Designing a nanobody against an AlpA family regulator

The target is a bacterial transcriptional regulator of the AlpA family, possibly a single domain of it.

Target sequence: MADQAPTEERADDAPEKDEEEQRSTIYMLWPEVMRESTLSKTVIQRLMKRGKFPLPVQLSPNRVAWVRSEFEEWDEAKKRERALEVEAA

Starting nanobody: QVQLVESGGGSVQAGGSLRLSCAASGRTSRLFAMAWFRQAPGKERENVAVISLISDRTYYAESVKGRFTISRDNAKNTVYLQMNSLKPEDTAVYYCAASREYFSGPYLEEAYDYWGQGTQVTVSS

In silico complex, binder last:
């Protein structure tokens, strides 16, 4: 069961979900980050090196994760840029 | 093109308080973050505090946590730095900075595209 530290359960997160449906409410792993950004691992690594993508935290020697709120801020920055371009056009 | 103007600097005795203001003008609608940096004589310029204009998330240098607070007023395009419990080590020129683009290291100088002229803060013992 995917019981996360700050949130044990949410109305839509039933306890009997497999790993693909049981996600941390605080952290995102590589598959989720690639899926949600639609960017390849190589592109994300390049952007991180240039400071243009959130950096992960090392949760253990073998696990890195992105803080979800930091990913959301990056995403919101992209949406804001698009909105300003549409309004100017 | 954004212009930043700091104000509120001055002299104060240790333990006192000051409030700095940074007014942004020009094309401010595309800014992503604003920050305060400071530079003491003979030292490198260092980040003091950052505020995201997207989410209002804040970041503070360890040396100022609990004593300084960054905030903003969207209606006036103004960012503030409330400095309490001031120490002689806080003596520096304080600079306001603003970024146009997302940057994952918001405490780094390279994240910022626009800089003010600076305002002097002097804390005497």
């Amino acid at each position: 069961m995917a019981d996360q530290a700050p949130t044990e359960e949410r109305a839509d997160d039933a306890p009997e979900k497999d790993e693909e449906e049981q996600r941390s409410t605080i952290y995102m792993l590589w598959p989720e980050v690639m899926r949600e950004s639609t960017l390849s691992k190589t592109v994300i690594q390049r952007l991180m090196k240039r400071g243009k993508f959130p950096l992960p935290v090392q949760l253990s020697p073998n696990r890195v994760a992105w803080v979800r709120s930091e990913f959301e801020e990056w995403d919101e920055a992209k949406k804001r840029e698009r909105a300003l371009e549409v309004e100017a056009a | 093109q954004v212009q930043l103007v700091e104000s509120g600097g001055g002299s104060v005795q240790a333990g006192g308080s000051l409030r700095l203001s940074c007014a942004a003008s020009g094309r401010t609608s595309r800014l992503f973050a604003m920050a305060w940096f400071r530079q003491a004589p003979g030292k490198e310029r260092e980040n003091v505090a950052v505020i995201s204009l997207i989410s209002d998330r804040t970041y503070y240098a360890e040396s100022v946590k609990g004593r300084f607070t960054i905030s903003r007023d969207n209606a006036k395009n103004t960012v503030y730095l409330q400095m309490n419990s001031l120490k002689p080590e806080d003596t520096a020129v304080y600079y306001c900075a603003a970024s146009r683009e997302y940057f994952s290291g918001p405490y780094l100088e390279e994240a910022y595209d626009y800089w003010g002229q600076g305002t002097q803060v002097t804390v005497s013992s």

The site combines a target loop, Gly51 to Leu55, with helical surface that includes Glu70, Glu73, Trp74, Ala77, Arg80 and Leu84. At the start, the nanobody's CDR3 meets the loop, while CDR1 and CDR2 face the helical part. Both chains are numbered sequentially, without an antibody scheme.

All structures and binding changes here are computed, and none is measured in a laboratory. Each design mutates the incumbent, the best nanobody so far, and is compared with it.

1. Problem: What does S104D do in CDR3? Solution: The predicted effect is strongly negative, and the starting nanobody stays. Its Ser104 rests against target Gly51, with a hydrogen bond between their backbones. Aspartate leaves no reliable pose, perhaps because a larger, charged group fits poorly so close to the target loop.

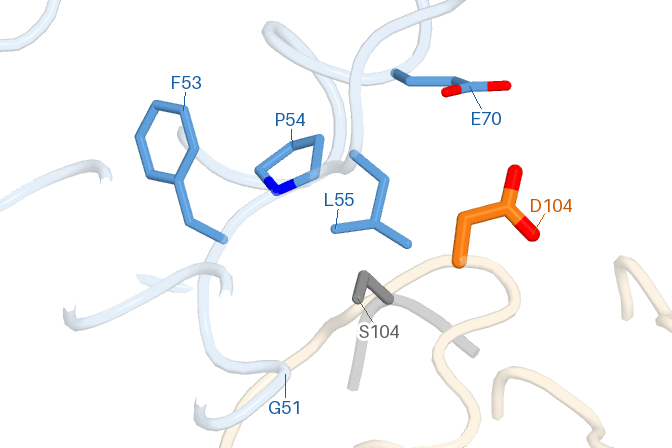
S104D near target Gly51, Phe53, Pro54 and Leu55, with the old side chain gray, the new one orange and target residues blue. Here and below, any dashes link polar atoms that lie close in one sampled model; the discussion ignores those that don't recur across predictions.

2. Problem: How do L53I in CDR2 and Y102H in CDR3 fare together? Solution: Their predicted effect is heavily negative, so both are dropped. Binder Leu53 only grazes target Arg80, but binder Tyr102 packs against target Lys52, Phe53, Pro54, Trp74 and Ala77 and makes a backbone hydrogen bond with Lys52. The variant has no trustworthy pose. Histidine's smaller, more polar ring is the likelier cause, though neither mutation is isolated.

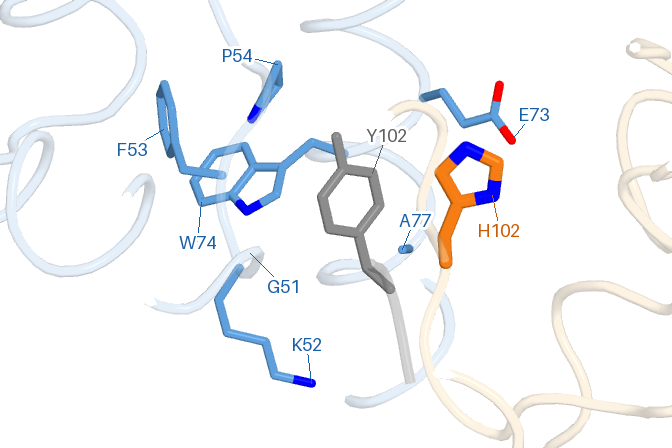
Y102H, laid onto the incumbent's pose, near target Lys52, Phe53, Pro54, Trp74 and Ala77.

3. Problem: What follows from R30D and L31D in CDR1, plus Y102Q? Solution: The predicted effect is negative, and the incumbent stands. Binder Arg30 lies on target Leu84, and the backbone of binder Leu31 hydrogen-bonds to target Arg80. With acids at both positions and the ring at 102 gone, the placement becomes uncertain. Any of the three could be responsible.

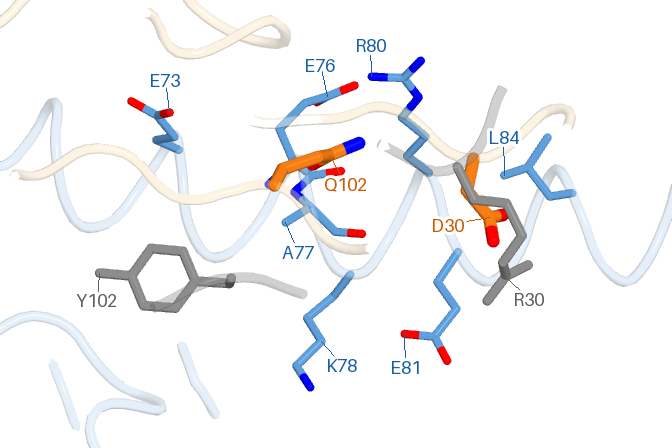
Y102Q and R30D, laid onto the incumbent's pose, near target Trp74, Ala77, Arg80, Glu81 and Leu84.

4. Problem: What happens with R30S alone? Solution: The predicted effect is positive, making this the incumbent. Serine still packs on target Leu84. Binder Phe32, Ile54 and Ser55 gain packing on target Glu73, while Phe32 leaves target Ala77 and binder Ser29 and Leu31 lose their backbone hydrogen bonds to target Arg80. The shorter side chain may let the nanobody settle toward Glu73.

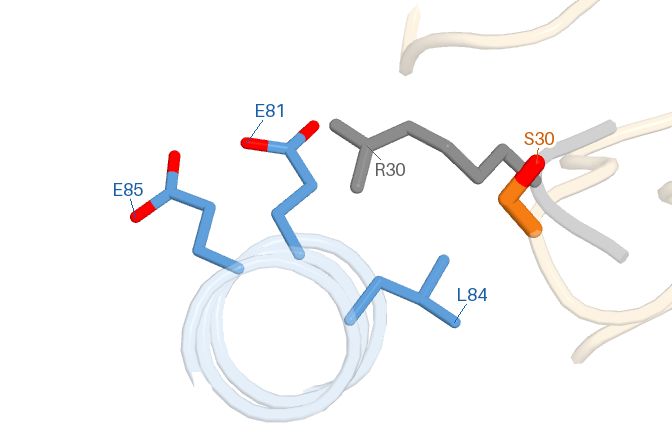
R30S near target Glu81, Leu84 and Glu85.

5. Problem: How does the nanobody respond to F32L, R57P and Y102W, one in each CDR? Solution: A large negative effect is predicted, and none is kept. In the incumbent, Phe32 packs on target Glu73, Arg57 forms salt bridges with target Glu70 and Glu73, and Tyr102 lies between the target's loop and Trp74. No dependable pose remains. Proline removes a charge and tryptophan adds bulk, but the mutations' separate costs are unknown.

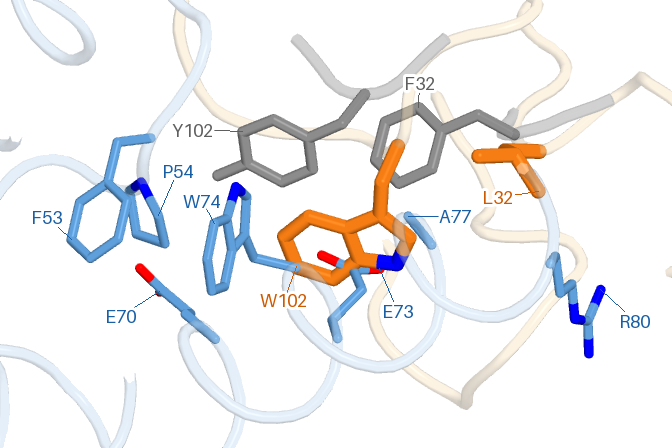
Y102W and F32L, laid onto the incumbent's pose, near target Phe53, Pro54, Glu73, Trp74 and Ala77.

6. Problem: What is the effect of R100Y in CDR3? Solution: It is predicted to be sharply negative, and the incumbent holds. Binder Arg100 has no stable contact with the target, yet tyrosine leaves the complex without a reliable pose. The contacts do not explain this.

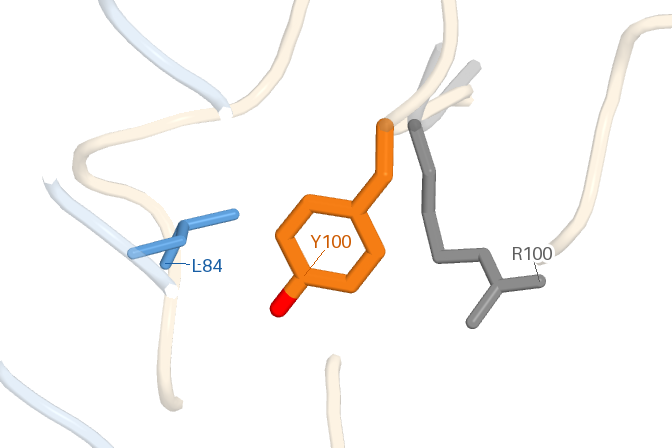
R100Y near target Leu84.

7. Problem: What do S29R in CDR1 and S52K and R57K in CDR2 produce? Solution: The predicted effect is neutral, so they are not adopted. Binder residue 29 shifts from brushing target Leu84 to brushing Arg80. The new lysine at 52 turns a hydrogen bond with target Glu73 into a salt bridge with packing, while the lysine at 57 bridges only to target Glu70. Binder Arg27 gains a salt bridge to target Glu87, but binder Ser55 loses packing on Glu73 and Tyr102 its hydrogen bond to target Lys52. Gains and losses appear to cancel.

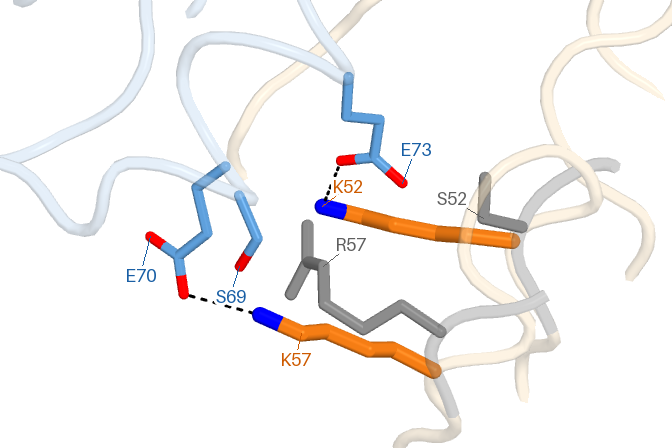
R57K and S52K near target Ser69, Glu70 and Glu73.

8. Problem: How does F103N in CDR3 compare? Solution: Its predicted effect is negative, and it is set aside. Binder Phe103 packs on target Gly51, whereas the smaller asparagine only skims Gly51 and Lys52. Binder Ser55 also loses packing on target Glu73. Reduced packing plausibly accounts for the cost in this background.

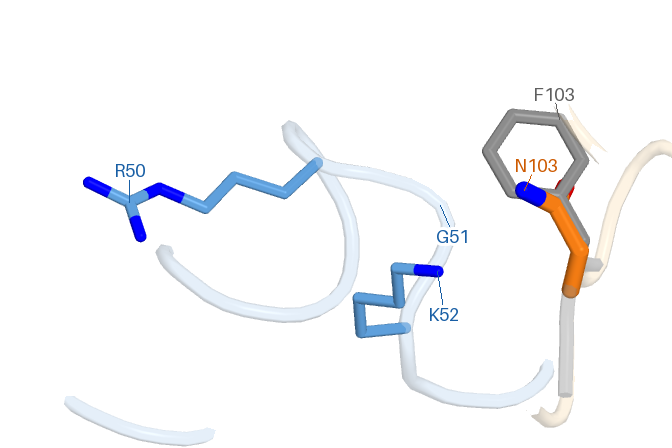
F103N near target Arg50, Gly51 and Lys52.

9. Problem: What does Y102L do by itself? Solution: The predicted effect is strongly negative, leaving the incumbent in place. Binder Tyr102 spans target Lys52, Phe53, Pro54 and Trp74, and with leucine no convincing pose is found. Hydrophobicity alone seems insufficient, so tyrosine's flat shape, reach or hydroxyl probably matters.

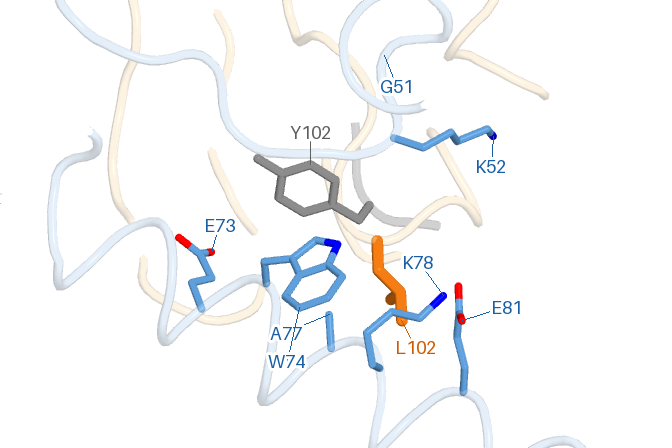
Y102L near target Gly51, Lys52, Trp74 and Ala77.

10. Problem: What comes of D56G in CDR2? Solution: The predicted effect is negligible, and the incumbent is retained. Neither aspartate nor glycine at this binder position makes a lasting target contact, which fits the lack of change.

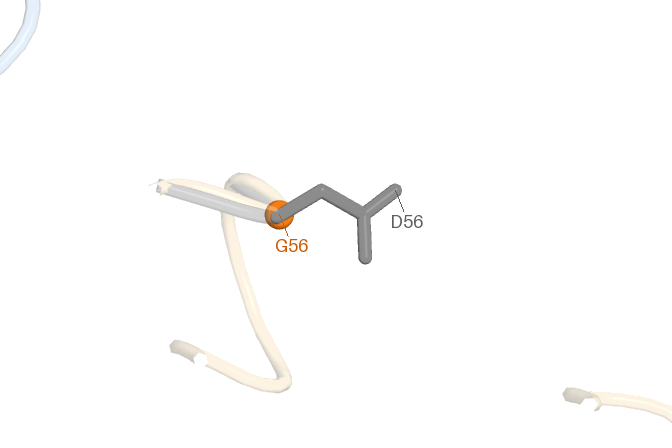
D56G, with the old binder laid onto the new pose and no target residue close enough to draw.

11. Problem: How does S104K fare? Solution: The prediction is a large negative effect, so serine stays. The close approach of binder Ser104 to target Gly51 gives way to an uncertain pose. Since both charges fare badly here, limited room is a reasonable explanation.

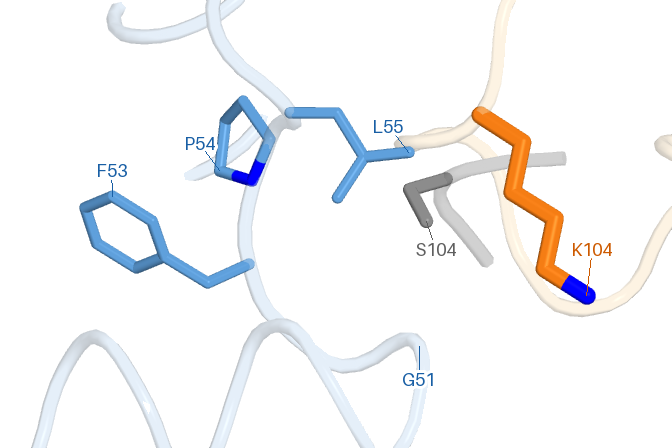
S104K near target Gly51, Phe53, Pro54 and Leu55.

12. Problem: What happens when D56G, R100Y and F103N are combined? Solution: The predicted effect is positive, and all three enter the incumbent. Binder Tyr100 now packs on target Leu84, a suitable hydrophobic partner for its ring. Binder Gly56 makes no steady contact, and Asn103 lightly touches target Gly51 and Lys52. Binder Arg27 gains packing on target Glu87, and Leu31 regains its backbone hydrogen bond to target Arg80. Singly, these mutations are neutral or harmful, so the benefit seems to depend on combining them.

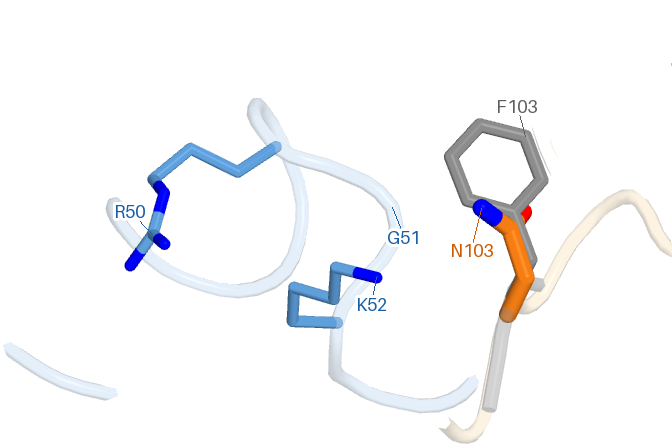
F103N near target Arg50, Gly51 and Lys52.

13. Problem: What results from S30R in CDR1 with E101D and N103F in CDR3? Solution: The set has a steeply negative predicted effect and is discarded. Binder Ser30 and Asn103 touch the target only lightly, while Glu101 forms a salt bridge with target Lys52. The variant cannot be placed with confidence. Aspartate may be too short for that bridge, but the other mutations could also be responsible, since one undoes design 4 and the other restores the Tyr100 and Phe103 pairing of design 6.

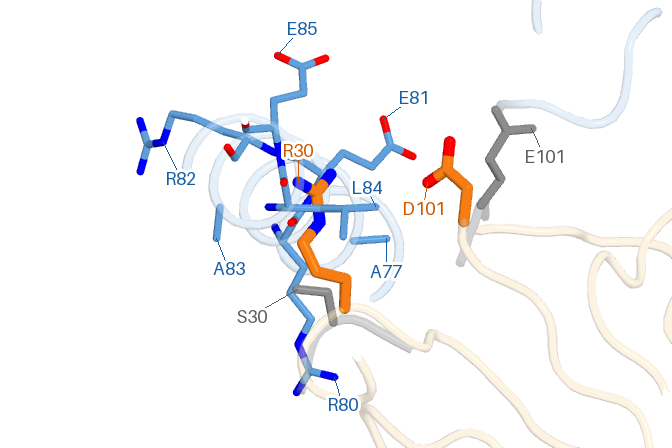
S30R and E101D, laid onto the incumbent's pose, near target Arg80, Glu81 and Leu84.

14. Problem: What does S104T change? Solution: Its predicted effect is strongly negative, and Ser104 remains. Threonine keeps the packing and backbone hydrogen bond with target Gly51 and even adds a hydrogen bond to that residue's backbone. These contacts do not explain the loss. Together with the aspartate and lysine results, it suggests that even an extra methyl group is hard to accommodate.

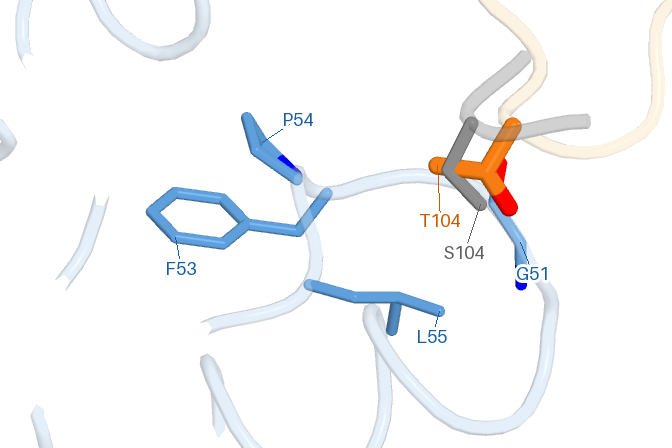
S104T near target Gly51, Phe53, Pro54 and Leu55.

15. Problem: How do F32H in CDR1 and R57Y in CDR2 perform? Solution: The predicted effect is severely negative, and neither is carried forward. Binder Phe32 packs on target Glu73, and Arg57 pairs with target Glu70 and Glu73. No reliable pose survives the changes. Losing a positive charge beside these acids is a plausible cause, although histidine may contribute.

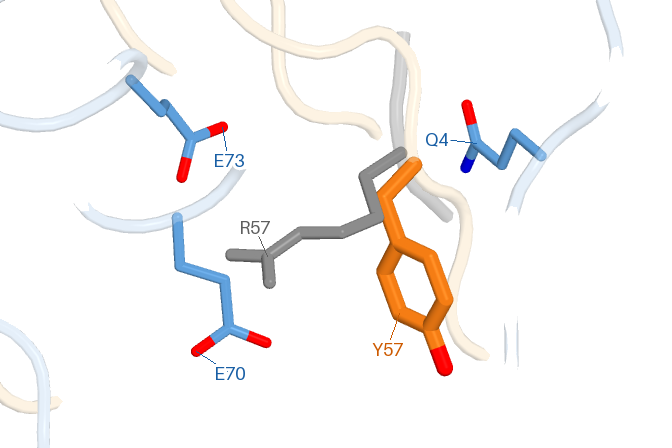
R57Y, laid onto the incumbent's pose, near target Gln4, Glu70 and Glu73.

16. Problem: What does A111I do, later in CDR3? Solution: A positive effect is predicted, and it joins the incumbent. Neither side chain contacts the target steadily, but packing on target Gly51 passes from binder Ser104 to Asn103. The larger isoleucine may act indirectly by adjusting the shape of CDR3.

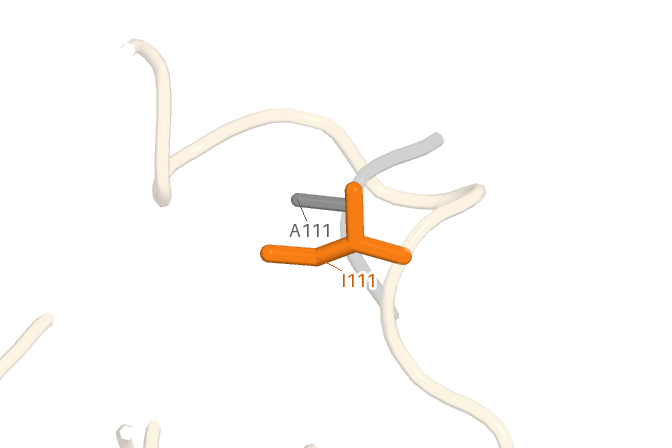
A111I, with no target residue close enough to draw.

17. Problem: What about G105N and Y107R, both in CDR3? Solution: The predicted effect is positive, and the pair is adopted. Neither binder position has a persistent target contact before or after, so contacts offer no explanation. A change in loop conformation is possible, but neither mutation can be credited alone.

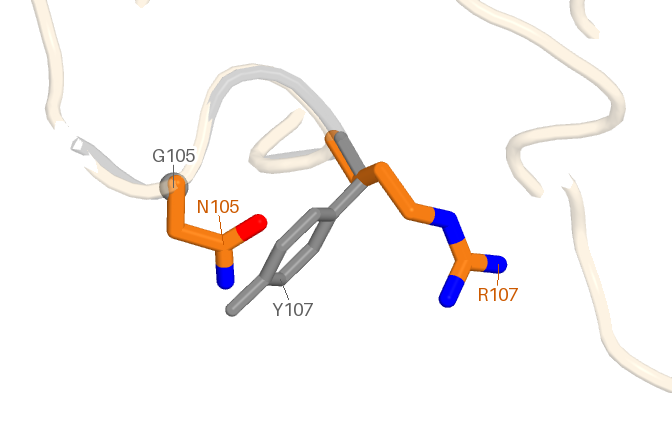
G105N and Y107R, with no target residue close enough to draw.

18. Problem: How do R27H and S30R in CDR1 fare with I54H in CDR2? Solution: Together they have a negative predicted effect, and the incumbent stays. Binder residue 27 loses its packing on target Leu84 and Glu87. Binder Arg30 keeps Leu84, adds target Ala83 and forms a salt bridge with Glu87. Binder Ile54 packs across target Glu73, Glu76, Ala77 and Arg80, whereas histidine meets only Arg80, through packing and a hydrogen bond. Binder Arg57 gains packing on target Glu70, but Leu31 loses its hydrogen bond to Arg80. The new polar contacts apparently fail to offset the losses.

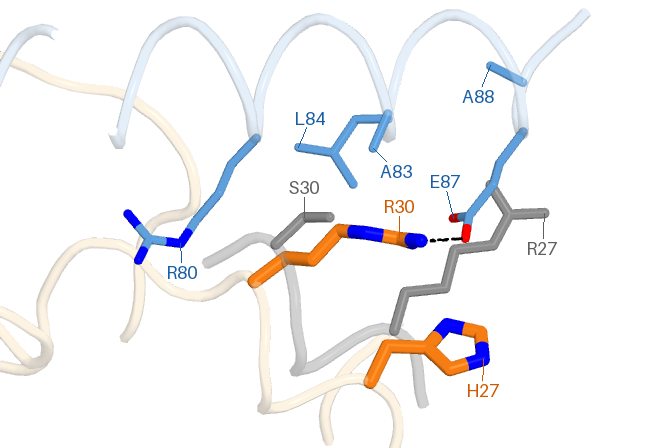
S30R and R27H near target Arg80, Ala83, Leu84, Glu87 and Ala88.

The best overall is design 17, carrying R30S, D56G, R100Y, F103N, G105N, Y107R and A111I. Its interface is modelled confidently, and its predicted binding is far better than that of the starting nanobody.

Final nanobody: QVQLVESGGGSVQAGGSLRLSCAASGRTSSLFAMAWFRQAPGKERENVAVISLISGRTYYAESVKGRFTISRDNAKNTVYLQMNSLKPEDTAVYYCAASYEYNSNPRLEEIYDYWGQGTQVTVSS

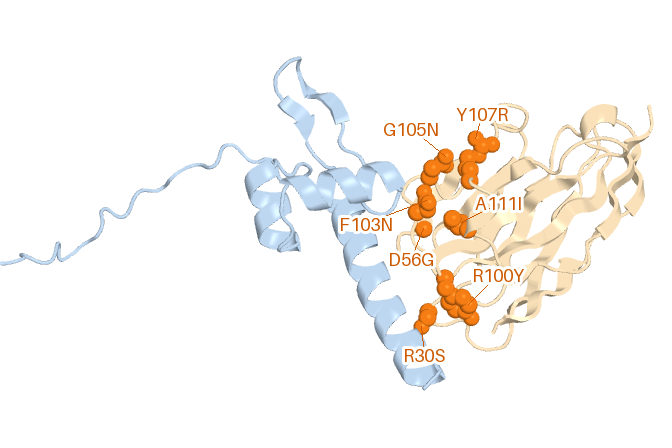
The final complex, with the target pale blue, the binder pale orange and side chains that differ from the start as orange spheres.

At the target loop, the predictions favor tyrosine at binder position 102, packed against target Lys52, Phe53, Trp74 and Ala77. They also favor a small serine at 104, whose backbone pairs with target Gly51. Binder Glu101 supplies an opposite charge for target Lys52 and appears worth keeping, though it is never changed alone.

Along the helical surface, the favored designs meet target Glu70 and Glu73 with a positive side chain at binder position 57 and polar partners at 52 and 55, while binder Phe32 and Ile54 provide packing. Near target Leu84, the predictions prefer a short serine at binder position 30. Binder Tyr100 also packs there, but is favored only in a design that also brings Gly56 and Asn103. CDR3 positions outside the interface can improve predicted binding too.

The predictions argue against replacing Tyr102 or enlarging Ser104 and, less certainly, against removing the charge at 57 or giving up the broad packing of Ile54 for a hydrogen bond.